Side-chain replacements in a nanobody against ClpS

The target was the adaptor protein ClpS core domain-containing protein from Emiliania huxleyi.

Target sequence: KFKLLLFNDTMNKREYVARILQQSVPGLTAADAYLIMQKAHKSGMAVVGVFELAEAYCDLLKAGGLIASVTEDE

Starting nanobody (the binder), numbered sequentially: EVQLVESGGGLVQAGGSLRLSCAASGSTSDIHVMGWYRQAPGKQRVVVASITSFGIIYYSNSVKGRFTISRDNAKNTVYLQMNSLKPEDTAVYYCWLVRNDGTPYWGQGTQVTVSS

This is the structural model for those sequences.
Amino acid sequence: KFKLLLFNDTMNKREYVARILQQSVPGLTAADAYLIMQKAHKSGMAVVGVFELAEAYCDLLKAGGLIASVTEDE
Amino acid sequence: EVQLVESGGGLVQAGGSLRLSCAASGSTSDIHVMGWYRQAPGKQRVVVASITSFGIIYYSNSVKGRFTISRDNAKNTVYLQMNSLKPEDTAVYYCWLVRNDGTPYWGQGTQVTVSS
């Protein structure tokens, strides 16, 4: 499994970021997506979660215009 | 439980086309993401394309412009239209899907061979 990260961006509205998170990452609630977006905004980066398919979700987030990456789960 | 059945693989000459299908059966309500991996001999498995129930679509750079992913939600089926095929596209293609709760399922794979 890999850790999926979301980074702050200044190009997209916060509501859009939360919507793309929920639409791209199965298992996230609307509340989860909003909190993750807020964390990335405030801290520069947030952990979205740990997933078997984190790379696929990362690709979908990027396709939606967000800044994301994966890293190994420690 | 979800079962995935791939079809449409085979042998084709370079420049040709194939259409892969993957039908999901069983507990198929609430499918969130569907997609395709491929694995070429001696290489790691890579994502080819994926599509969400909300219409977000990803293509790897190596296939963008040549492959088209689509889904039929009524049939719980994902398709991969592969045009302008190259020998480099030769691989086993695996269907996968993820339900809204995050549970993933995988197909057995279908061979695609592109001859020069």

Nothing was measured experimentally; all structures and binding effects are computational predictions.

Round 1. S50A, in CDR2, was predicted to be tolerated, with no net change. The binder's serine had only grazed target L60, whereas alanine rested against it. Binder V47 and V98 picked up target A56 and Y57, respectively, but binder V33 lost L60, so the gains may have been offset. The starting design remained the baseline.

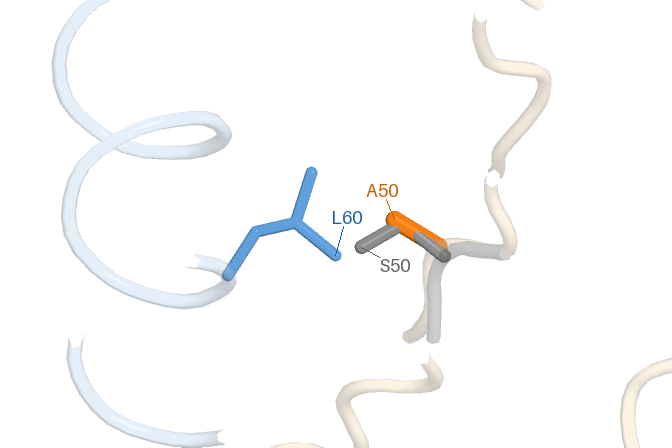
S50A beside target L60, with the old side chain in gray, the new one in orange and target residues in blue. Only one of the repeated predictions is pictured each time, with dashes for its possible hydrogen bonds; only those that persist from model to model count as bonds in the text.

Round 2. H32N+D101T, in CDR1 and CDR3, was computed to be unfavorable and was dropped. Binder H32 had hydrogen-bonded to the backbone of target Q23 and lain against Q23 and P26, while binder D101 only brushed target G27. The variant could not be placed reliably. Losing the histidine seemed the likelier cause, but the replacements were not separated.

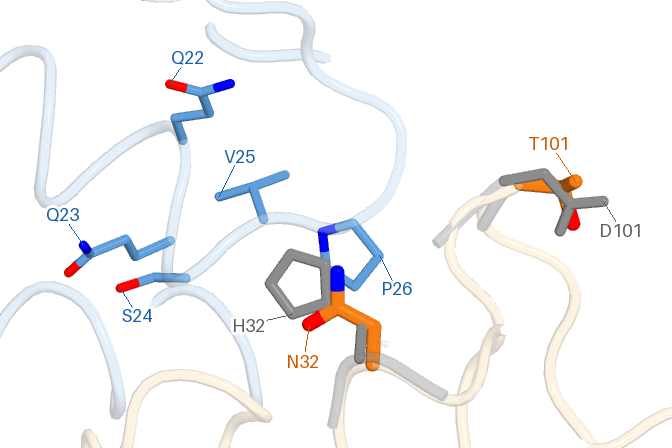
H32N+D101T with target Q22 through P26.

Round 3. G102F, in CDR3, was predicted to be severely damaging. The glycine had sat at the fringe of target P26 and G27, and with phenylalanine no dependable binding mode emerged. A rigid, wholly nonpolar ring may have fitted poorly beside that target loop. The baseline stood.

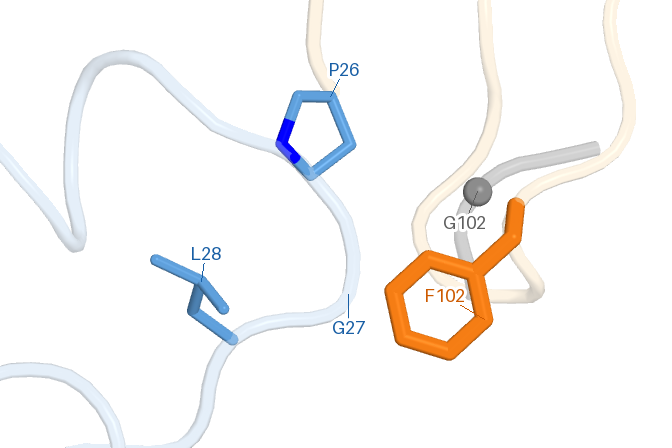
G102F laid onto the earlier pose, with target P26, G27 and L28.

Round 4. For S50F, the computed effect was strongly unfavorable. Where serine had lightly touched target L60, phenylalanine left the complex without a convincing arrangement. Since alanine had been accepted, the ring was probably too bulky for the space against this target helix, and it was not kept.

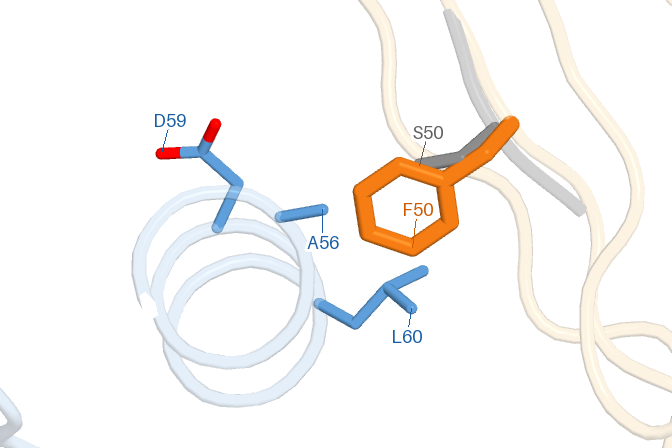
S50F laid onto the earlier pose, with target A56, D59 and L60.

Round 5. G102Q was predicted to be highly advantageous. Glycine had made only glancing contact, but glutamine hydrogen-bonded to the backbone of target P26 and to target Y57, and lay against the rings of F51 and Y57. Its flexible stem and polar tip apparently suited a mixed surface that phenylalanine had not. Elsewhere, binder T52 gained a hydrogen bond to the target Q23 backbone and binder V98 reached target L53, while binder I56 and W106 lost target I20 and L53, respectively. This became the baseline.

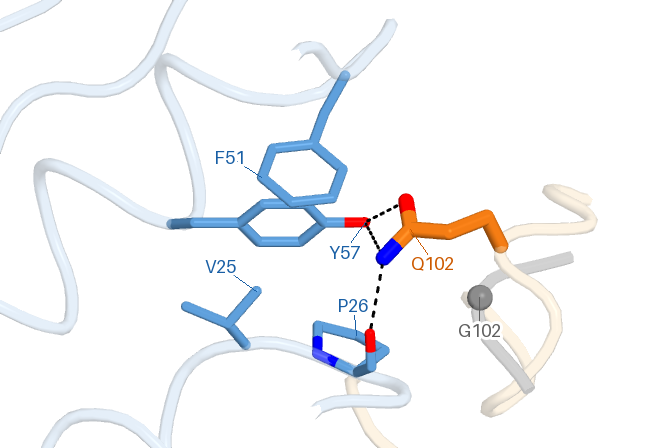
G102Q with target V25, P26, F51 and Y57.

Round 6. H32M+W96I, in CDR1 and CDR3, was computed to be very unfavorable. Methionine spread across target Q23, S24 and P26 but could not supply the histidine's hydrogen bond to the Q23 backbone. Isoleucine met target L53, where tryptophan had only skimmed A56. The added contacts may not have made up for the lost bond, though either replacement could have been responsible. Neither was retained.

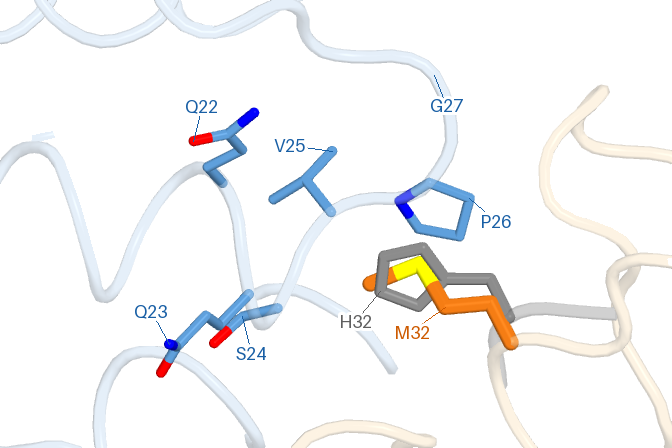
H32M with target Q22 through G27.

Round 7. I57Y, in CDR2, was predicted to be tolerated and essentially neutral. Both side chains stayed at the margin of target L60 and A63, so the larger ring seemed to find little to engage. Binder framework residue W106 regained target L53 without any evident benefit, and the baseline was unchanged.

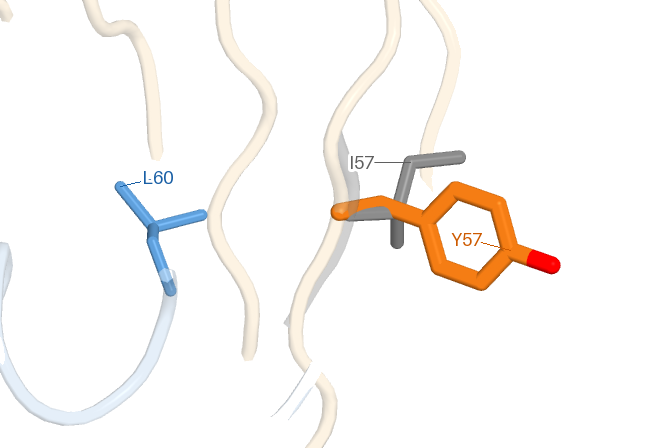
I57Y beside target L60.

Round 8. The prediction for Y58R, also in CDR2, was that it was severely damaging. The binder's tyrosine had leaned on target D59. Arginine might have been expected to pair with that acid, yet no reliable complex was obtained. A flat ring probably served this helix surface better than a flexible charged chain, and tyrosine stayed.

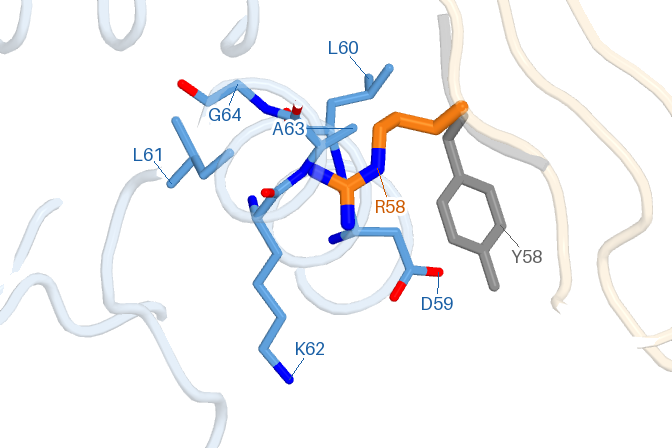
Y58R laid onto the earlier pose, with target D59 through G64.

Round 9. S50D+Y58F was computed to be unfavorable. The nanobody shifted to a different pose, in which these positions left target L60 and D59. Aspartate instead touched target T29 and A30 and hydrogen-bonded to the backbone of A30 and A31, while phenylalanine covered G27, L28 and T29. A carboxylate near nonpolar L60 and acidic D59 could have disfavored the original pose. The pair was discarded.

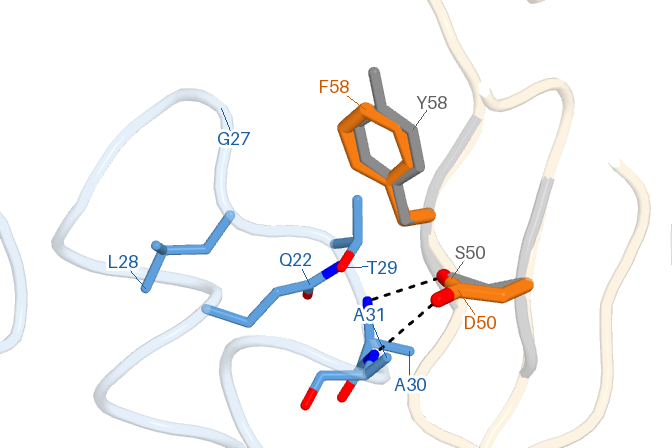
S50D+Y58F, with the old binder laid onto the new pose, beside target Q22 and G27 through A31.

Round 10. P104W, in CDR3, was predicted to be heavily damaging and was set aside. Proline had just reached target E52 and L53, and the tryptophan variant had no well-defined position on the target. The broad indole may have crowded this edge of the interface.

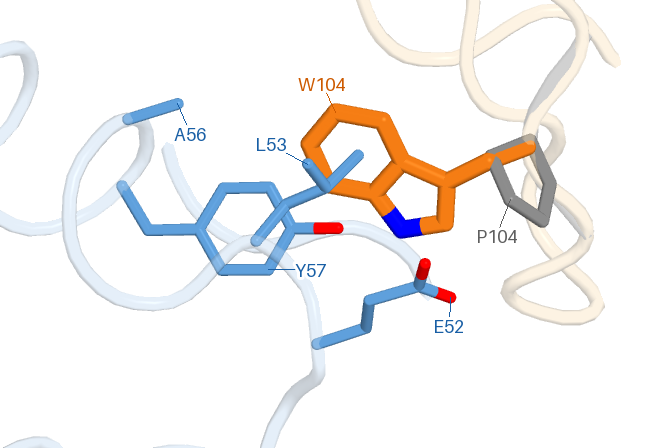
P104W laid onto the earlier pose, with target E52, L53, A56 and Y57.

Round 11. Together, F54W+P104R was predicted to be tolerated, making no appreciable difference. In CDR2, tryptophan lay against target Q23 just as phenylalanine had. Arginine made fuller contact with target L53 than proline, and binder N100 gained a hydrogen bond to the target G27 backbone. Position 104 thus appeared to accept a long, flexible chain more readily than an indole, although opposing effects within the pair could have cancelled. The baseline held.

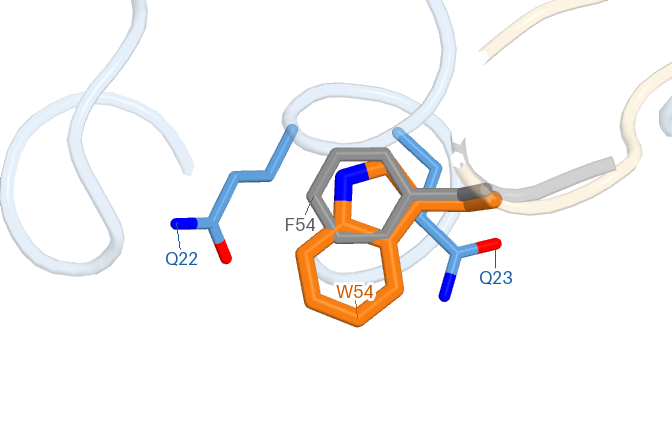
F54W with target Q22 and Q23.

Round 12. R99V, in CDR3, was computed to be strongly unfavorable and was rejected. Arginine and valine alike were only marginally in touch with target P26, so direct contacts did not explain the result. Binder T52 lost its hydrogen bond to the target Q23 backbone, hinting that the arginine helped position the binding loops indirectly.

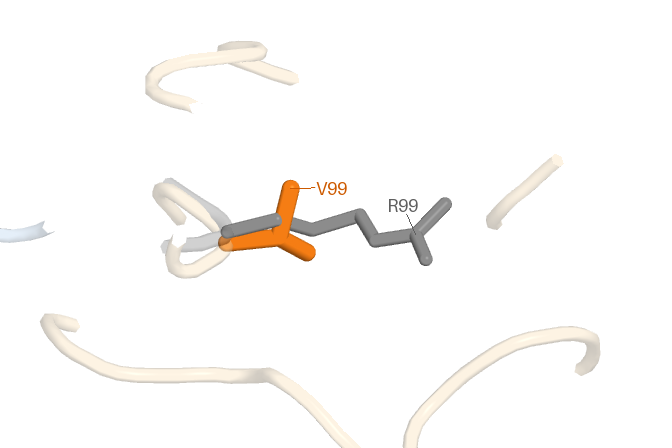
R99V, with no target residue close enough to be drawn.

Round 13. H32Y+Q102G was predicted to be severely damaging. It removed the histidine that bonded to target Q23 and the glutamine that bridged target P26, F51 and Y57, and no trustworthy pose remained. Reverting to glycine presumably forfeited the gain of round 5. However, this variant differed from the starting design only by H32Y, which also implicated the larger tyrosine. The baseline was kept.

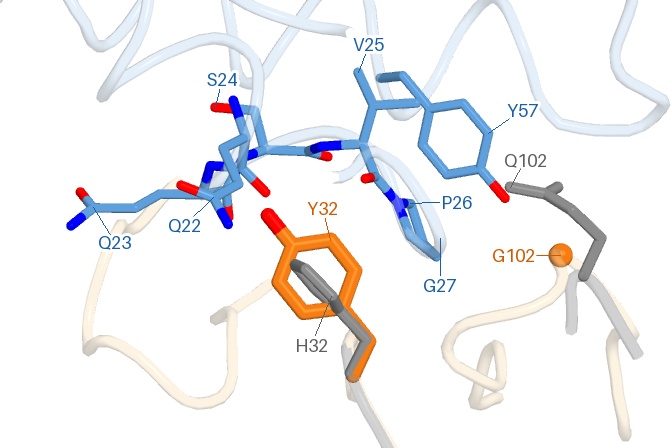
H32Y+Q102G laid onto the earlier pose, with target Q22 through G27 and Y57.

Round 14. S50M+Y58F was computed to be favorable. Methionine settled against target A56 and L60, where serine had scarcely reached L60, and phenylalanine preserved the tyrosine's contact with target D59. Round 9 had also carried Y58F, so methionine was clearly preferred to aspartate, probably because a pliable nonpolar chain could follow this hydrophobic patch without the rigid bulk of a ring. Whether Y58F itself helped was unresolved. Both entered the baseline.

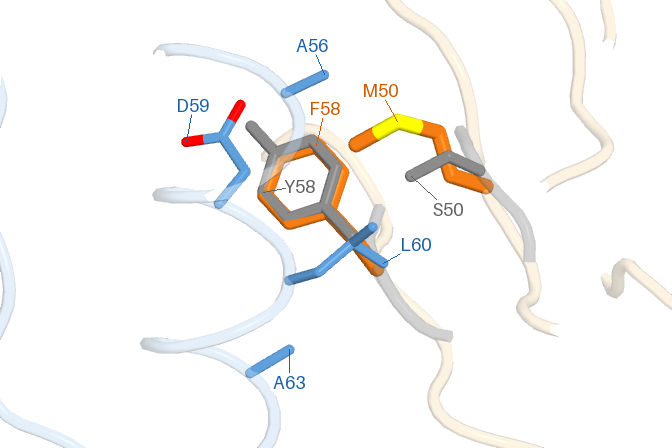
S50M+Y58F with target A56, D59, L60 and A63.

Round 15. S53I, in CDR2, was predicted to be advantageous and was carried forward. Neither serine nor isoleucine made a persistent contact with the target, but binder F58 now also reached target A63. The branched side chain may have adjusted the seating of CDR2, though the contacts offered no direct explanation.

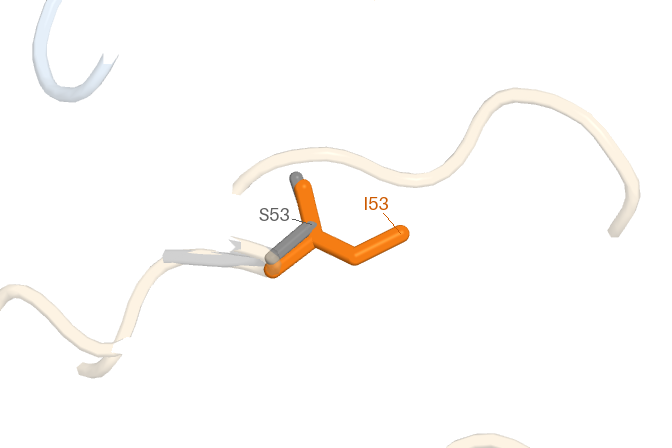
S53I, with no target residue close enough to be drawn.

Round 16. With F58N, the computed effect was unfavorable. Asparagine kept the contact with target D59 but lost A63, and binder P104 came away from target L53. A new hydrogen bond from binder N100 to the target G27 backbone did not compensate. As with arginine earlier, the result suggested that this position needed an aromatic face, and F58 stayed in the baseline.

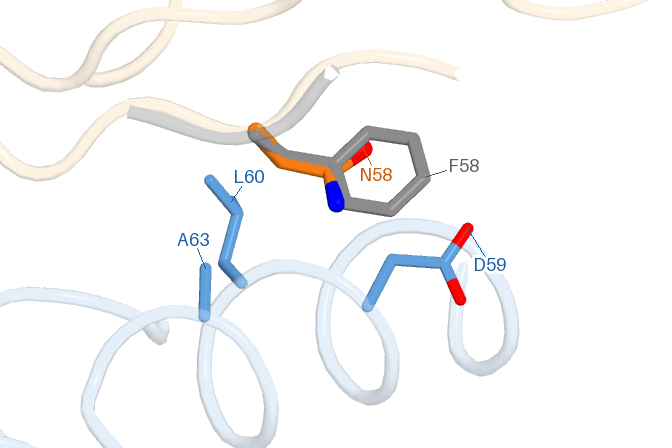
F58N with target D59, L60 and A63.

Round 17. V33W+T52Y, in CDR1 and CDR2, was predicted to be very damaging. Binder V33 had nestled between target P26 and L60, while binder T52 touched L60 and hydrogen-bonded to the Q23 backbone. With both enlarged, the nanobody found no credible placement. Crowding around L60 was a plausible cause, but neither replacement could be singled out, and both were dropped.

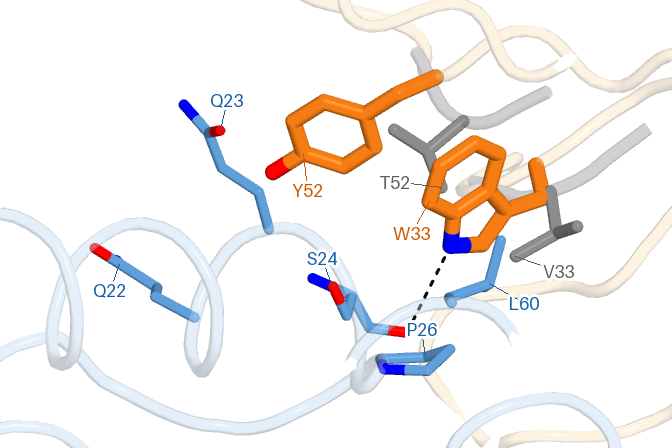
V33W+T52Y with target Q22, Q23, S24, P26 and L60.

The best design was the baseline from round 15, carrying S50M+S53I+Y58F+G102Q. It was predicted to be far more favorable than the start, with a confidently modelled interface.

Final sequence: EVQLVESGGGLVQAGGSLRLSCAASGSTSDIHVMGWYRQAPGKQRVVVAMITIFGIIFYSNSVKGRFTISRDNAKNTVYLQMNSLKPEDTAVYYCWLVRNDQTPYWGQGTQVTVSS

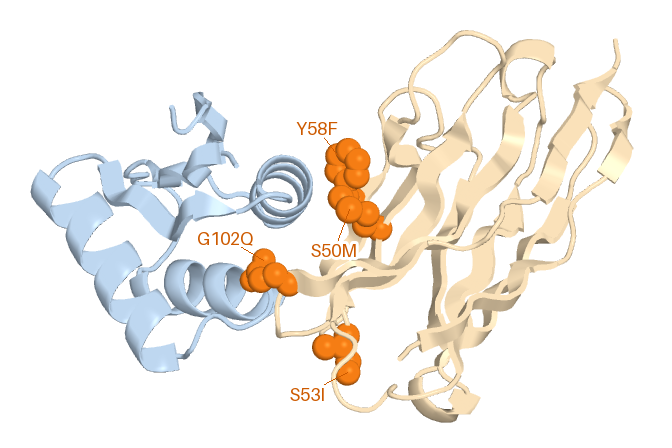
The final complex, with the target in pale blue, the binder in pale orange and side chains that differ from the start as orange spheres.

Overall, the predictions favored a binder that combined hydrogen bonds to the target's exposed backbone with well-fitted nonpolar contacts. Binder Q102 gave the largest gain, its amide reaching target P26 and Y57 while the side chain lay against F51 and Y57. Binder H32 and T52 bonded to the backbone of target Q23, and every variant that replaced either fared worse, although each carried another replacement.

Around target L60, the models favored small or medium aliphatic surfaces, supplied by binder V33, M50 and I56, with M50 also covering target A56. They preferred an aromatic ring at binder position 58, over target D59 and A63, and accepted either phenylalanine or tryptophan at 54, against target Q23. Binder W96, V98 and P104 covered target L53. Isoleucine at binder position 53 and arginine at 99 were favored despite little or no direct contact.

The predictions argued against phenylalanine at binder positions 50 and 102, tryptophan at 104, aspartate at 50, arginine or asparagine at 58, and large rings at 33 and 52 together. Extra bulk or an extra hydrogen bond was not enough when it disturbed the fit around target Q23, P26 and L60.